# Side-chain swaps in a nanobody against ribosomal protein L29

The target is protein L29 of the 50S ribosomal subunit of *Mycobacterium paragordonae*; the sequence used may represent one domain of it. The site is largely helical and mixes acidic and basic side chains with hydrophobic patches. The binder is a 126-residue nanobody (VHH). All structures are computer models, and the effects on binding are predicted from them rather than measured.

Target sequence: MNLTLQESSLIGETHADALERMDEKQLKDLQGRLRAAREKNFSLLRRQGAARVEAEGARGAAQPANERRGEKVAVFDEALTRVNQRLDSIREIG

Starting nanobody: QVQLVESGGGLVQPGGSLRLSCAASGSSIRYKWMGWYRQAPGKQRELVAHISGSDITEYADSVKGRFTISRDNAKNTVYLQMNSLKPEDTAVYYCNELNPYLLGLEYGGLVPSSSWGQGTQVTVSS

A model of the two together, with the target as the first chain:
């Protein structure tokens, strides 16, 4: 899996020591940025999946790039999960 | 090894509503990617909605605005609220766990577990 510098930096902000230093406003901002990164990769995955169906109907070729997009979506989703867990702990679930 | 049991299907008139339930046992569904699929007679099973480990939801274009997937971790249950039902929604509905790391030709490139429950029949007819 190949992360850009921006993607690696964004995921790095979700390490536990970094999250503990953030207030709720900072966590919500990070959540929004992670959602955007996840959506970008999910949209690319969906578009590439449609193109592969058309190509395979003609030739049957596989597209290794879709594997890398699926991994990035899962990694951003895991990072989002860490932020959501931190937000839940701050908000105290009643 | 999670076991999934679908329920809540039935016969409903066009424009009606149903809520499907997917009760899980054997393992927690918390943080798991879960999806609802449907299979109409003579057609392939298709993903209609999924909920990610971080509770982000996605829908097939044919059901957007009408269906809502949700999760109740305390009950270990996934739901599909279906509103404004149409005859083309007639199918057997299944829930399954998804693996976002596996490549597929289906909606969003998500691949379900190979283990399927019995499903629940939804019939939309006047």

Numbering is sequential along each chain, without an antibody scheme. Every swap is in the nanobody, and each mutant is made from and compared with the parent, meaning the best design so far.

All three binding loops meet the target in the starting model. CDR1 lies against target V73, D77, T81 and Q85, while CDR2 hydrogen-bonds to D77 and reaches R38 and F42. The target contacts of CDR3 include V53, N66, E71 and A74.

## The charged contacts and the area around target D77

Mutant 1 combines E58D, L98I and Y101R, and is expected to be a stronger binder than the start. In CDR2, E58 lies on target F42 but close to the like charge of target E39. The shorter D58 keeps F42 and forms a salt bridge with target R46. In CDR3, R101 replaces the tyrosine's hydrogen bond to target E78 with a salt bridge, retaining the packing against A74 but not E71. Neither residue at binder position 98 makes a lasting contact. Better charge pairing is a plausible explanation, although no swap is isolated. All three are carried forward.

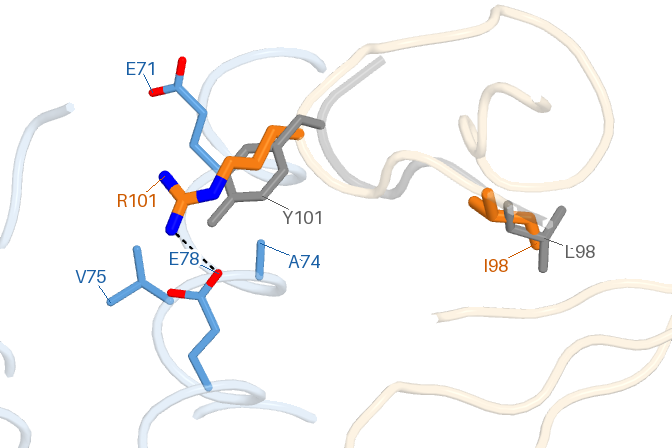
Y101R and L98I near target E71, A74, V75 and E78, with old side chains in gray, new ones in orange and target residues in blue. In every panel, a dashed line is a polar contact in that particular model; the text counts only contacts that most of the models share.

With S54T, R101K and L103M, mutant 2 has a far lower predicted affinity. In the parent, S54 hydrogen-bonds to target D77, R101 pairs with target E78, and L103 rests against target N66 and E67. The mutant cannot be placed reliably, so its contacts are unknown. The swaps are conservative, but threonine's extra methyl might crowd D77, and lysine offers fewer hydrogen-bonding geometries than arginine.

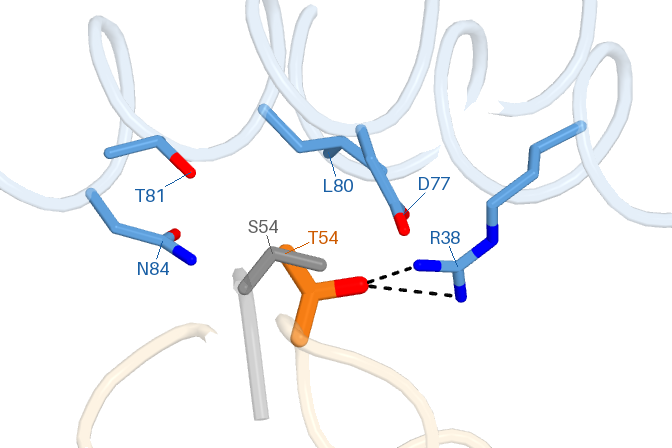
S54T among target R38, D77, L80, T81 and N84.

The combination of S52I, S54A and L103I in mutant 3 is predicted to be very harmful. Both CDR2 serines hydrogen-bond to target D77 in the parent, and neither replacement has a hydroxyl to offer that carboxylate. This is a likely cost, but no dependable complex emerges, and the altered branching at binder position 103 may also matter.

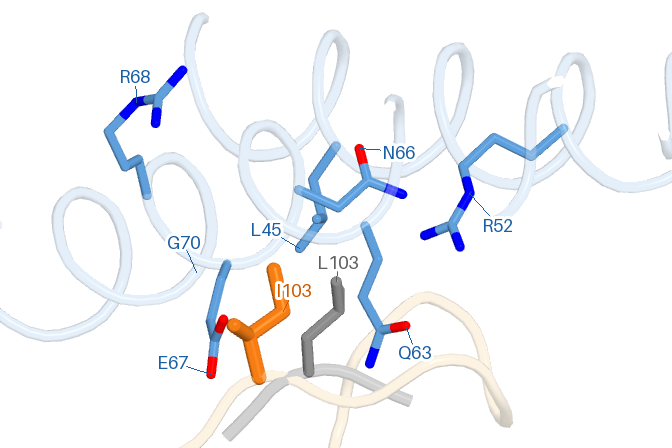
L103I laid onto the parent's pose, near target L45, Q63, N66 and E67.

Mutant 4, carrying W33F and G53Q, is expected to be a much weaker binder. Target D77 accepts hydrogen bonds from the parent's W33 side chain and G53 backbone. Phenylalanine lacks the indole NH, and glutamine may not fit a turn made with glycine. The mutant's placement is too uncertain to distinguish these possibilities.

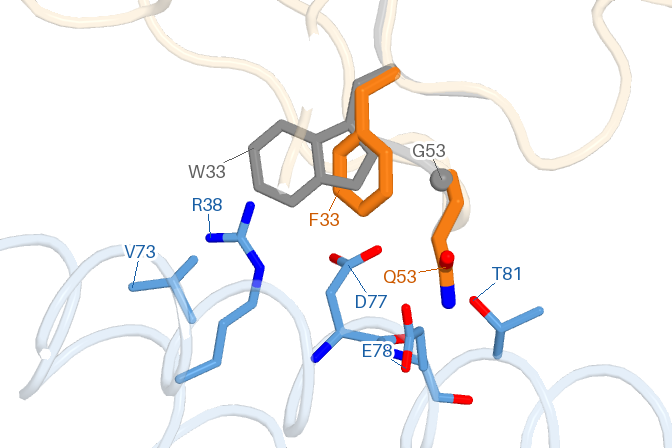
W33F and G53Q superimposed on the parent's pose, with target R38, V73, D77, E78 and T81.

D58N and P100V, paired in mutant 5, are predicted to weaken binding sharply. Neutral asparagine cannot reproduce the salt bridge from binder D58 to target R46. Valine removes the ring of binder P100, which restrains CDR3 and sits against target A74. Either change could explain why the model finds no convincing arrangement.

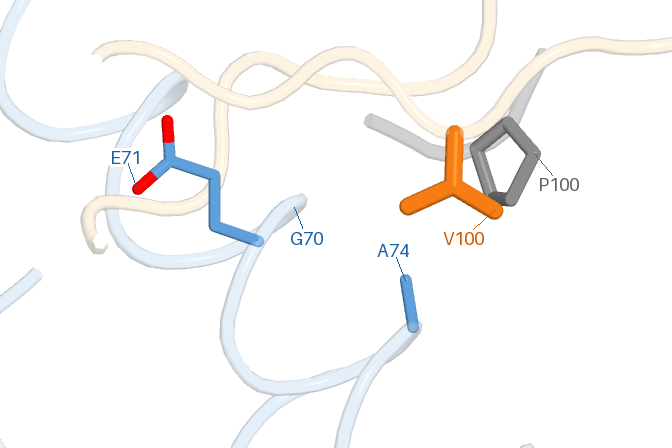
P100V laid onto the parent's pose, beside target G70, E71 and A74.

Mutant 6 introduces W33I, S52P and L110F, and its predicted affinity is much lower. The parent's W33 and S52 both donate hydrogen bonds to target D77, which the new side chains cannot do, whereas L110 has no stable partner. Disruption around D77 is a reasonable inference, though there is no trustworthy structure to confirm it.

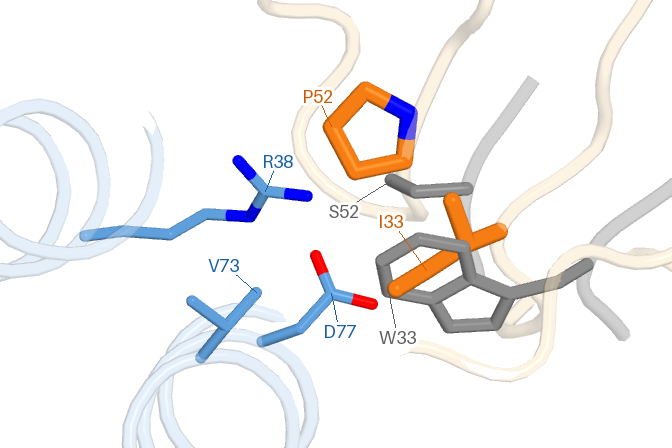
W33I and S52P with target R38, V73 and D77.

## The flanking contacts of the three loops

For mutant 7, P100R and L105Y are together predicted to be strongly harmful. The parent's P100 contacts target A74, while L105 only grazes target G49 and V53. Both replacements are larger, and the loss of proline may loosen CDR3, but the mutant's binding mode is unresolved.

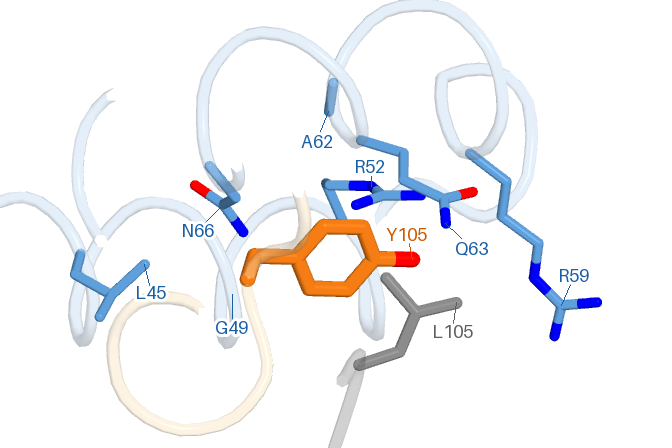
L105Y overlaid on the parent's pose, near target L45, G49, R52, Q63 and N66.

I56A and D58S make up mutant 8, which is expected to be a far weaker binder. In the parent, I56 leans on target R38, and D58 engages target F42 and R46. The mutant has no well-defined position on the target, perhaps because the smaller side chains give up both packing surface and a complementary charge.

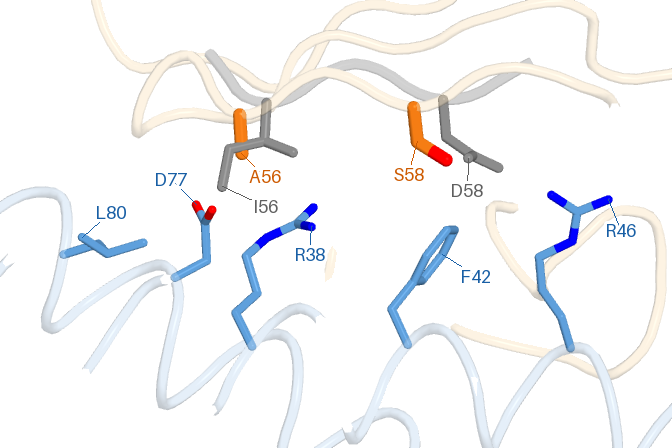
I56A and D58S with target R38, F42, R46, D77 and L80.

Mutant 9 carries Y31R, R101Y and L103P, a set predicted to weaken binding greatly. It removes the parent's Y31, which contacts target T81 and Q85, along with the charge that pairs with target E78. No reliable complex is obtained. The starting design accommodates Y101, so that reversion seems an incomplete explanation; the new CDR1 charge or a proline constraint in CDR3 may contribute.

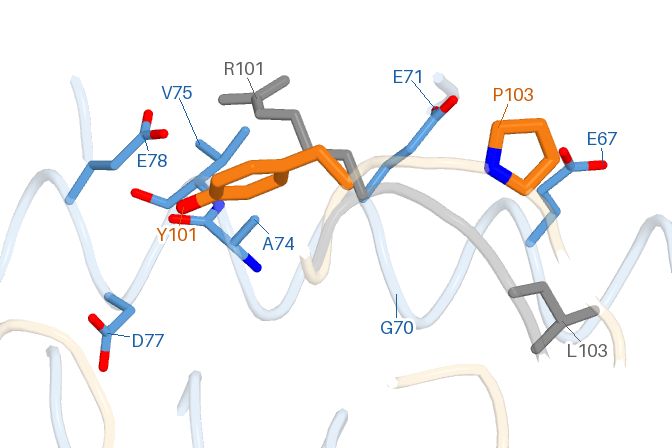
R101Y and L103P laid onto the parent's pose, near target E67, E71, A74 and E78.

In mutant 10, Y31G and L110I are jointly predicted to strengthen binding. G31 gives up the tyrosine's contacts with target T81 and Q85, while I110 settles against target V53 and A58, where leucine has no lasting contact.

The nanobody also shifts. Its S54 gains target T81, and its R101 leaves target A74 and E78, now forming salt bridges with E67 and E71. Binder W33 loses its hydrogen bond to target D77, which suggests that this bond is dispensable. The gain may come from the new hydrophobic contact, the repositioning or both, so neither swap can take sole credit. This mutant becomes the parent.

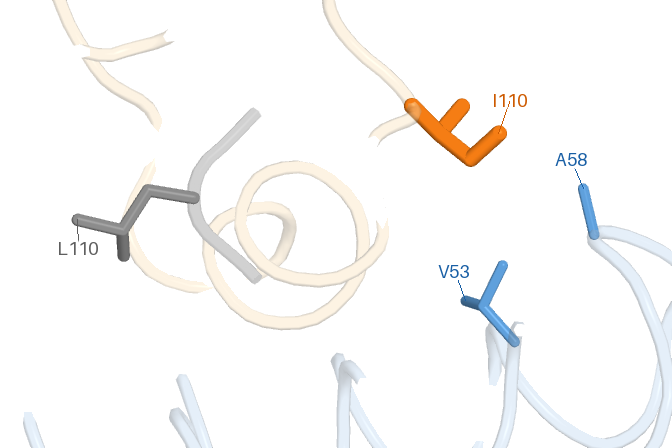
L110I beside target V53 and A58, with the old binder laid onto the new pose.

## CDR3 and its neighbours along the target helices

Predicted affinity for mutant 11, with Y107D and G108S, is lower than for the new parent. Binder Y107 lies against target F42 and R46, and G108 brushes target A50 and V53; neither replacement holds a contact. The backbone hydrogen bond from binder Y59 to target R46 disappears, as does the bridge from binder R101 to target E67. This patch appears to suit an aromatic ring better than an added acid, although the serine could share responsibility.

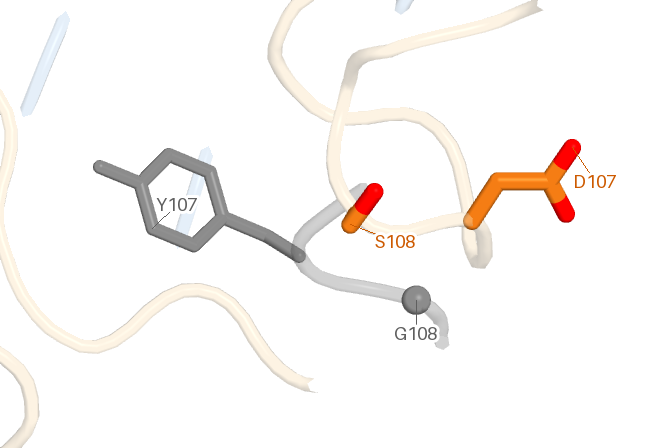
Y107D and G108S, with the old binder laid onto the new pose and no target residue close enough to draw.

Mutant 12 brings together S52W, S54Y and Y107F, and is expected to be a much weaker binder. Large rings replace the serines that hydrogen-bond to target D77, and the model cannot settle on a placement. Crowding in CDR2 seems likely. F107 retains a ring that could meet target F42 and R46, but its own effect is unknown.

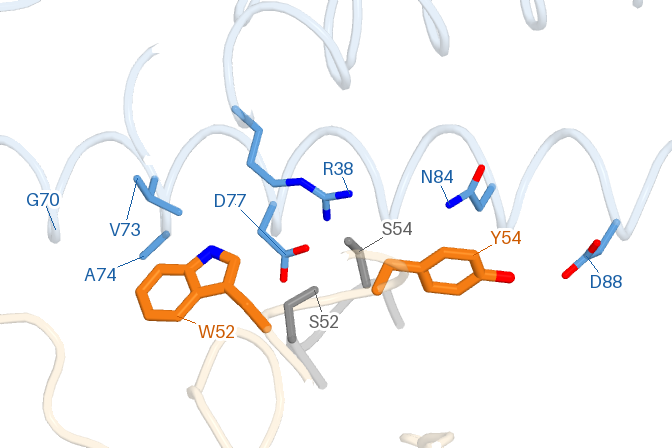
S54Y and S52W near target R38, V73, D77 and N84.

S54P, R101Y and G104P, the swaps of mutant 13, are predicted to be highly harmful. Proline at binder position 54 has neither a hydroxyl nor a backbone NH for target D77, and Y101 cannot form salt bridges with target E67 and E71. P104 also constrains the loop where it skims target L45, G49, A50 and N66. Without a credible complex, these remain candidate causes.

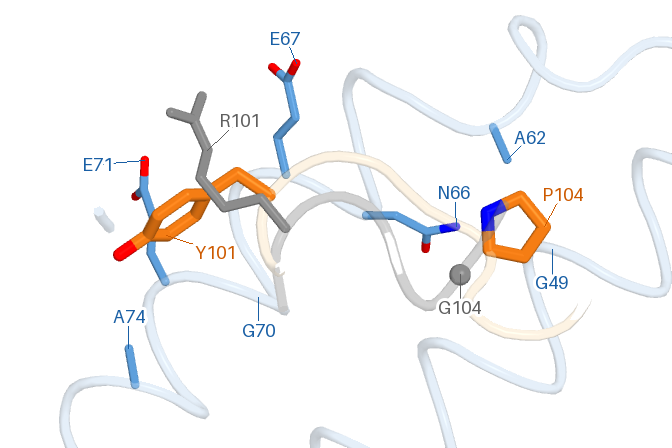
R101Y and G104P near target G49, N66, E67 and E71.

When R101Y, G104F and I110G are combined in mutant 14, predicted affinity is far lower. CDR3 loses the charge facing target E67 and E71 and the side chain covering target V53 and A58, while gaining bulk at a glycine close to the target surface. Any of these could matter, and the new contacts cannot be assigned with confidence.

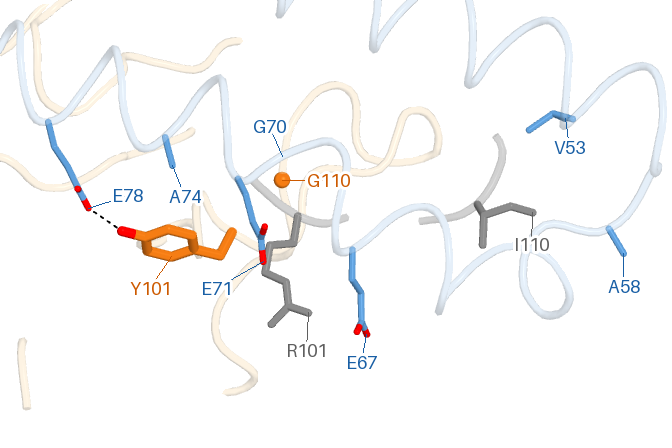
R101Y and I110G with target V53, A58, E67 and E71.

Mutant 15 contains I56Q, Y59D and L103V, which are predicted to weaken binding substantially. Q56 keeps the isoleucine's contact with target R38 and adds R35 and L80, and D59 preserves the backbone hydrogen bond to target R46. Binder W33 and S54 even gain hydrogen bonds, to target D77 and T81 respectively. In CDR3, however, the shorter V103 no longer reaches target L45, R101 loses target E67, and Y107 leaves target F42. These losses apparently outweigh the added contacts.

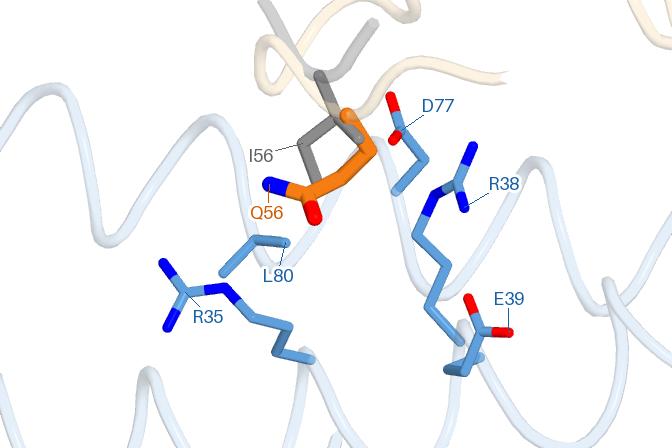
I56Q among target R35, R38, E39, D77 and L80.

With W33Y, Y59S and P100L, mutant 16 is expected to be a far weaker binder. The parent's W33 covers target V73 and D77, and its P100 meets target A74. Binder Y59 bonds to target R46 through its backbone, which serine could in principle still do. Altered packing at binder positions 33 and 100 is therefore a plausible cause, though the mutant's orientation is uncertain.

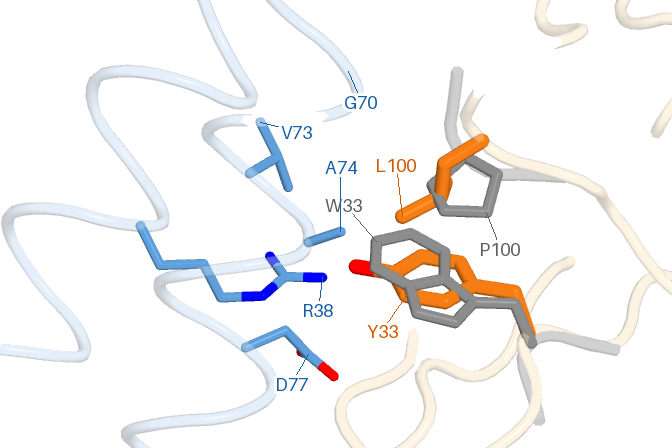
W33Y and P100L overlaid on the parent's pose, with target R38, G70, V73, A74 and D77.

The pair R101N and L103G in mutant 17 is predicted to be very harmful. In place of arginine's salt bridges to target E67 and E71, N101 makes only glancing contact with E71 and A74. G103 has no side chain to lay against target L45. The nanobody shifts, separating its S54, L105 and Y107 from target T81, Q63 and F42, respectively. The original pair may thus help to position the wider interface.

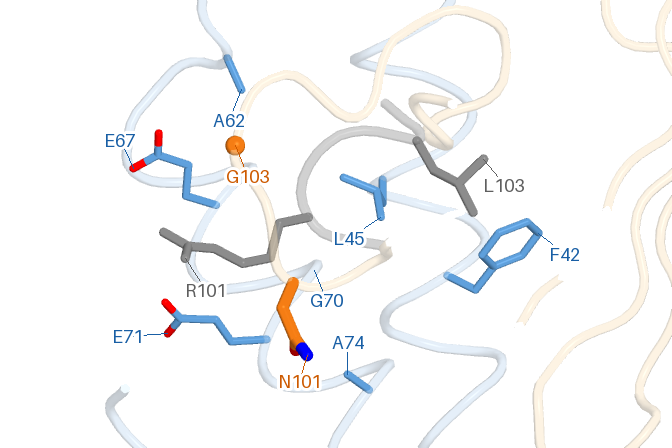
R101N and L103G near target F42, L45, E67, E71 and A74.

Mutant 18 has G104I and G108N, and its predicted affinity is much lower. Where the glycines touch the target lightly, I104 now presses against target L45, R46 and G49, and N108 against V53. Binder L103 also gains target F42. Yet the links from binder Y59 to target R46 and from binder R101 to target E67 are lost, as in mutant 11, which also replaces G108. The added bulk may displace polar contacts worth more than the new packing.

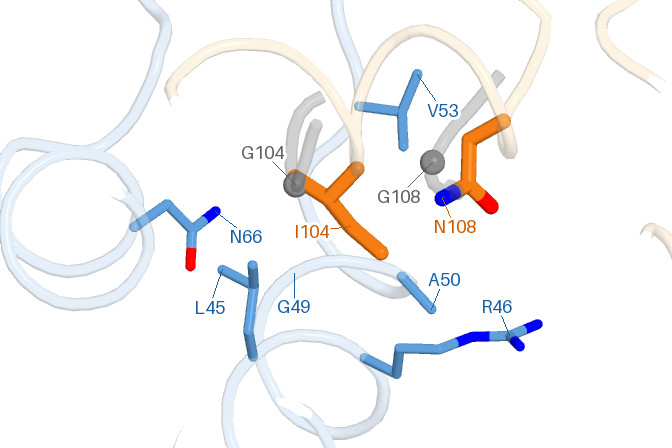
G104I and G108N with target L45, R46, G49, A50, V53 and N66.

## The interface as a whole

The best design is mutant 10, which carries Y31G, E58D, L98I, Y101R and L110I relative to the start. Its predicted affinity is far higher than that of the starting nanobody, and its interface is modelled with moderate confidence.

Final nanobody: QVQLVESGGGLVQPGGSLRLSCAASGSSIRGKWMGWYRQAPGKQRELVAHISGSDITDYADSVKGRFTISRDNAKNTVYLQMNSLKPEDTAVYYCNEINPRLLGLEYGGIVPSSSWGQGTQVTVSS

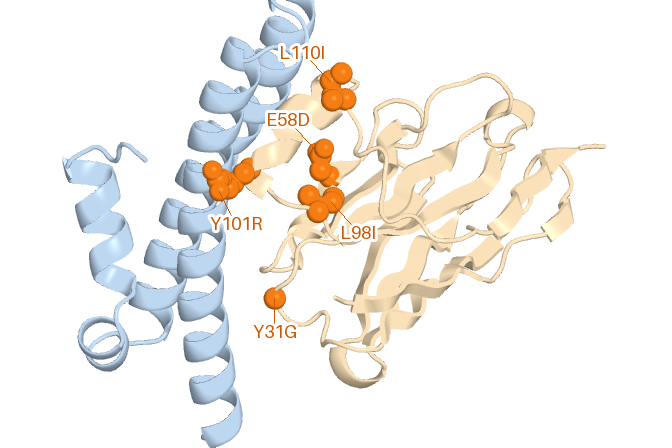
The final complex, with the target in pale blue, the binder in pale orange and side chains that differ from the start as orange spheres.

Because every mutant contains several swaps, preferences at single positions are inferred. Around target D77, the predictions favor small hydrogen-bonding residues, namely binder S52, G53 and S54, with W33 packed alongside. They also favor complementary charges: a short acid at binder position 58 for target R46, and arginine at 101 for target E67 and E71.

The favored packing places the rings of binder H50 and Y107 on target F42, and binder P100 on target A74. Aliphatic side chains complete the interface, with binder I56 on target R38, L103 on L45, L105 on Q63, and I110 on V53 and A58. Binder position 31 needs no large side chain in this pose.

The predictions disfavor combinations that put bulk or proline into binder positions 52 to 54, remove the charges at 58 or 101, shorten L103, or enlarge G104 and G108. Added contacts are not predicted to help when they come at the expense of the existing salt bridges and CDR3 packing.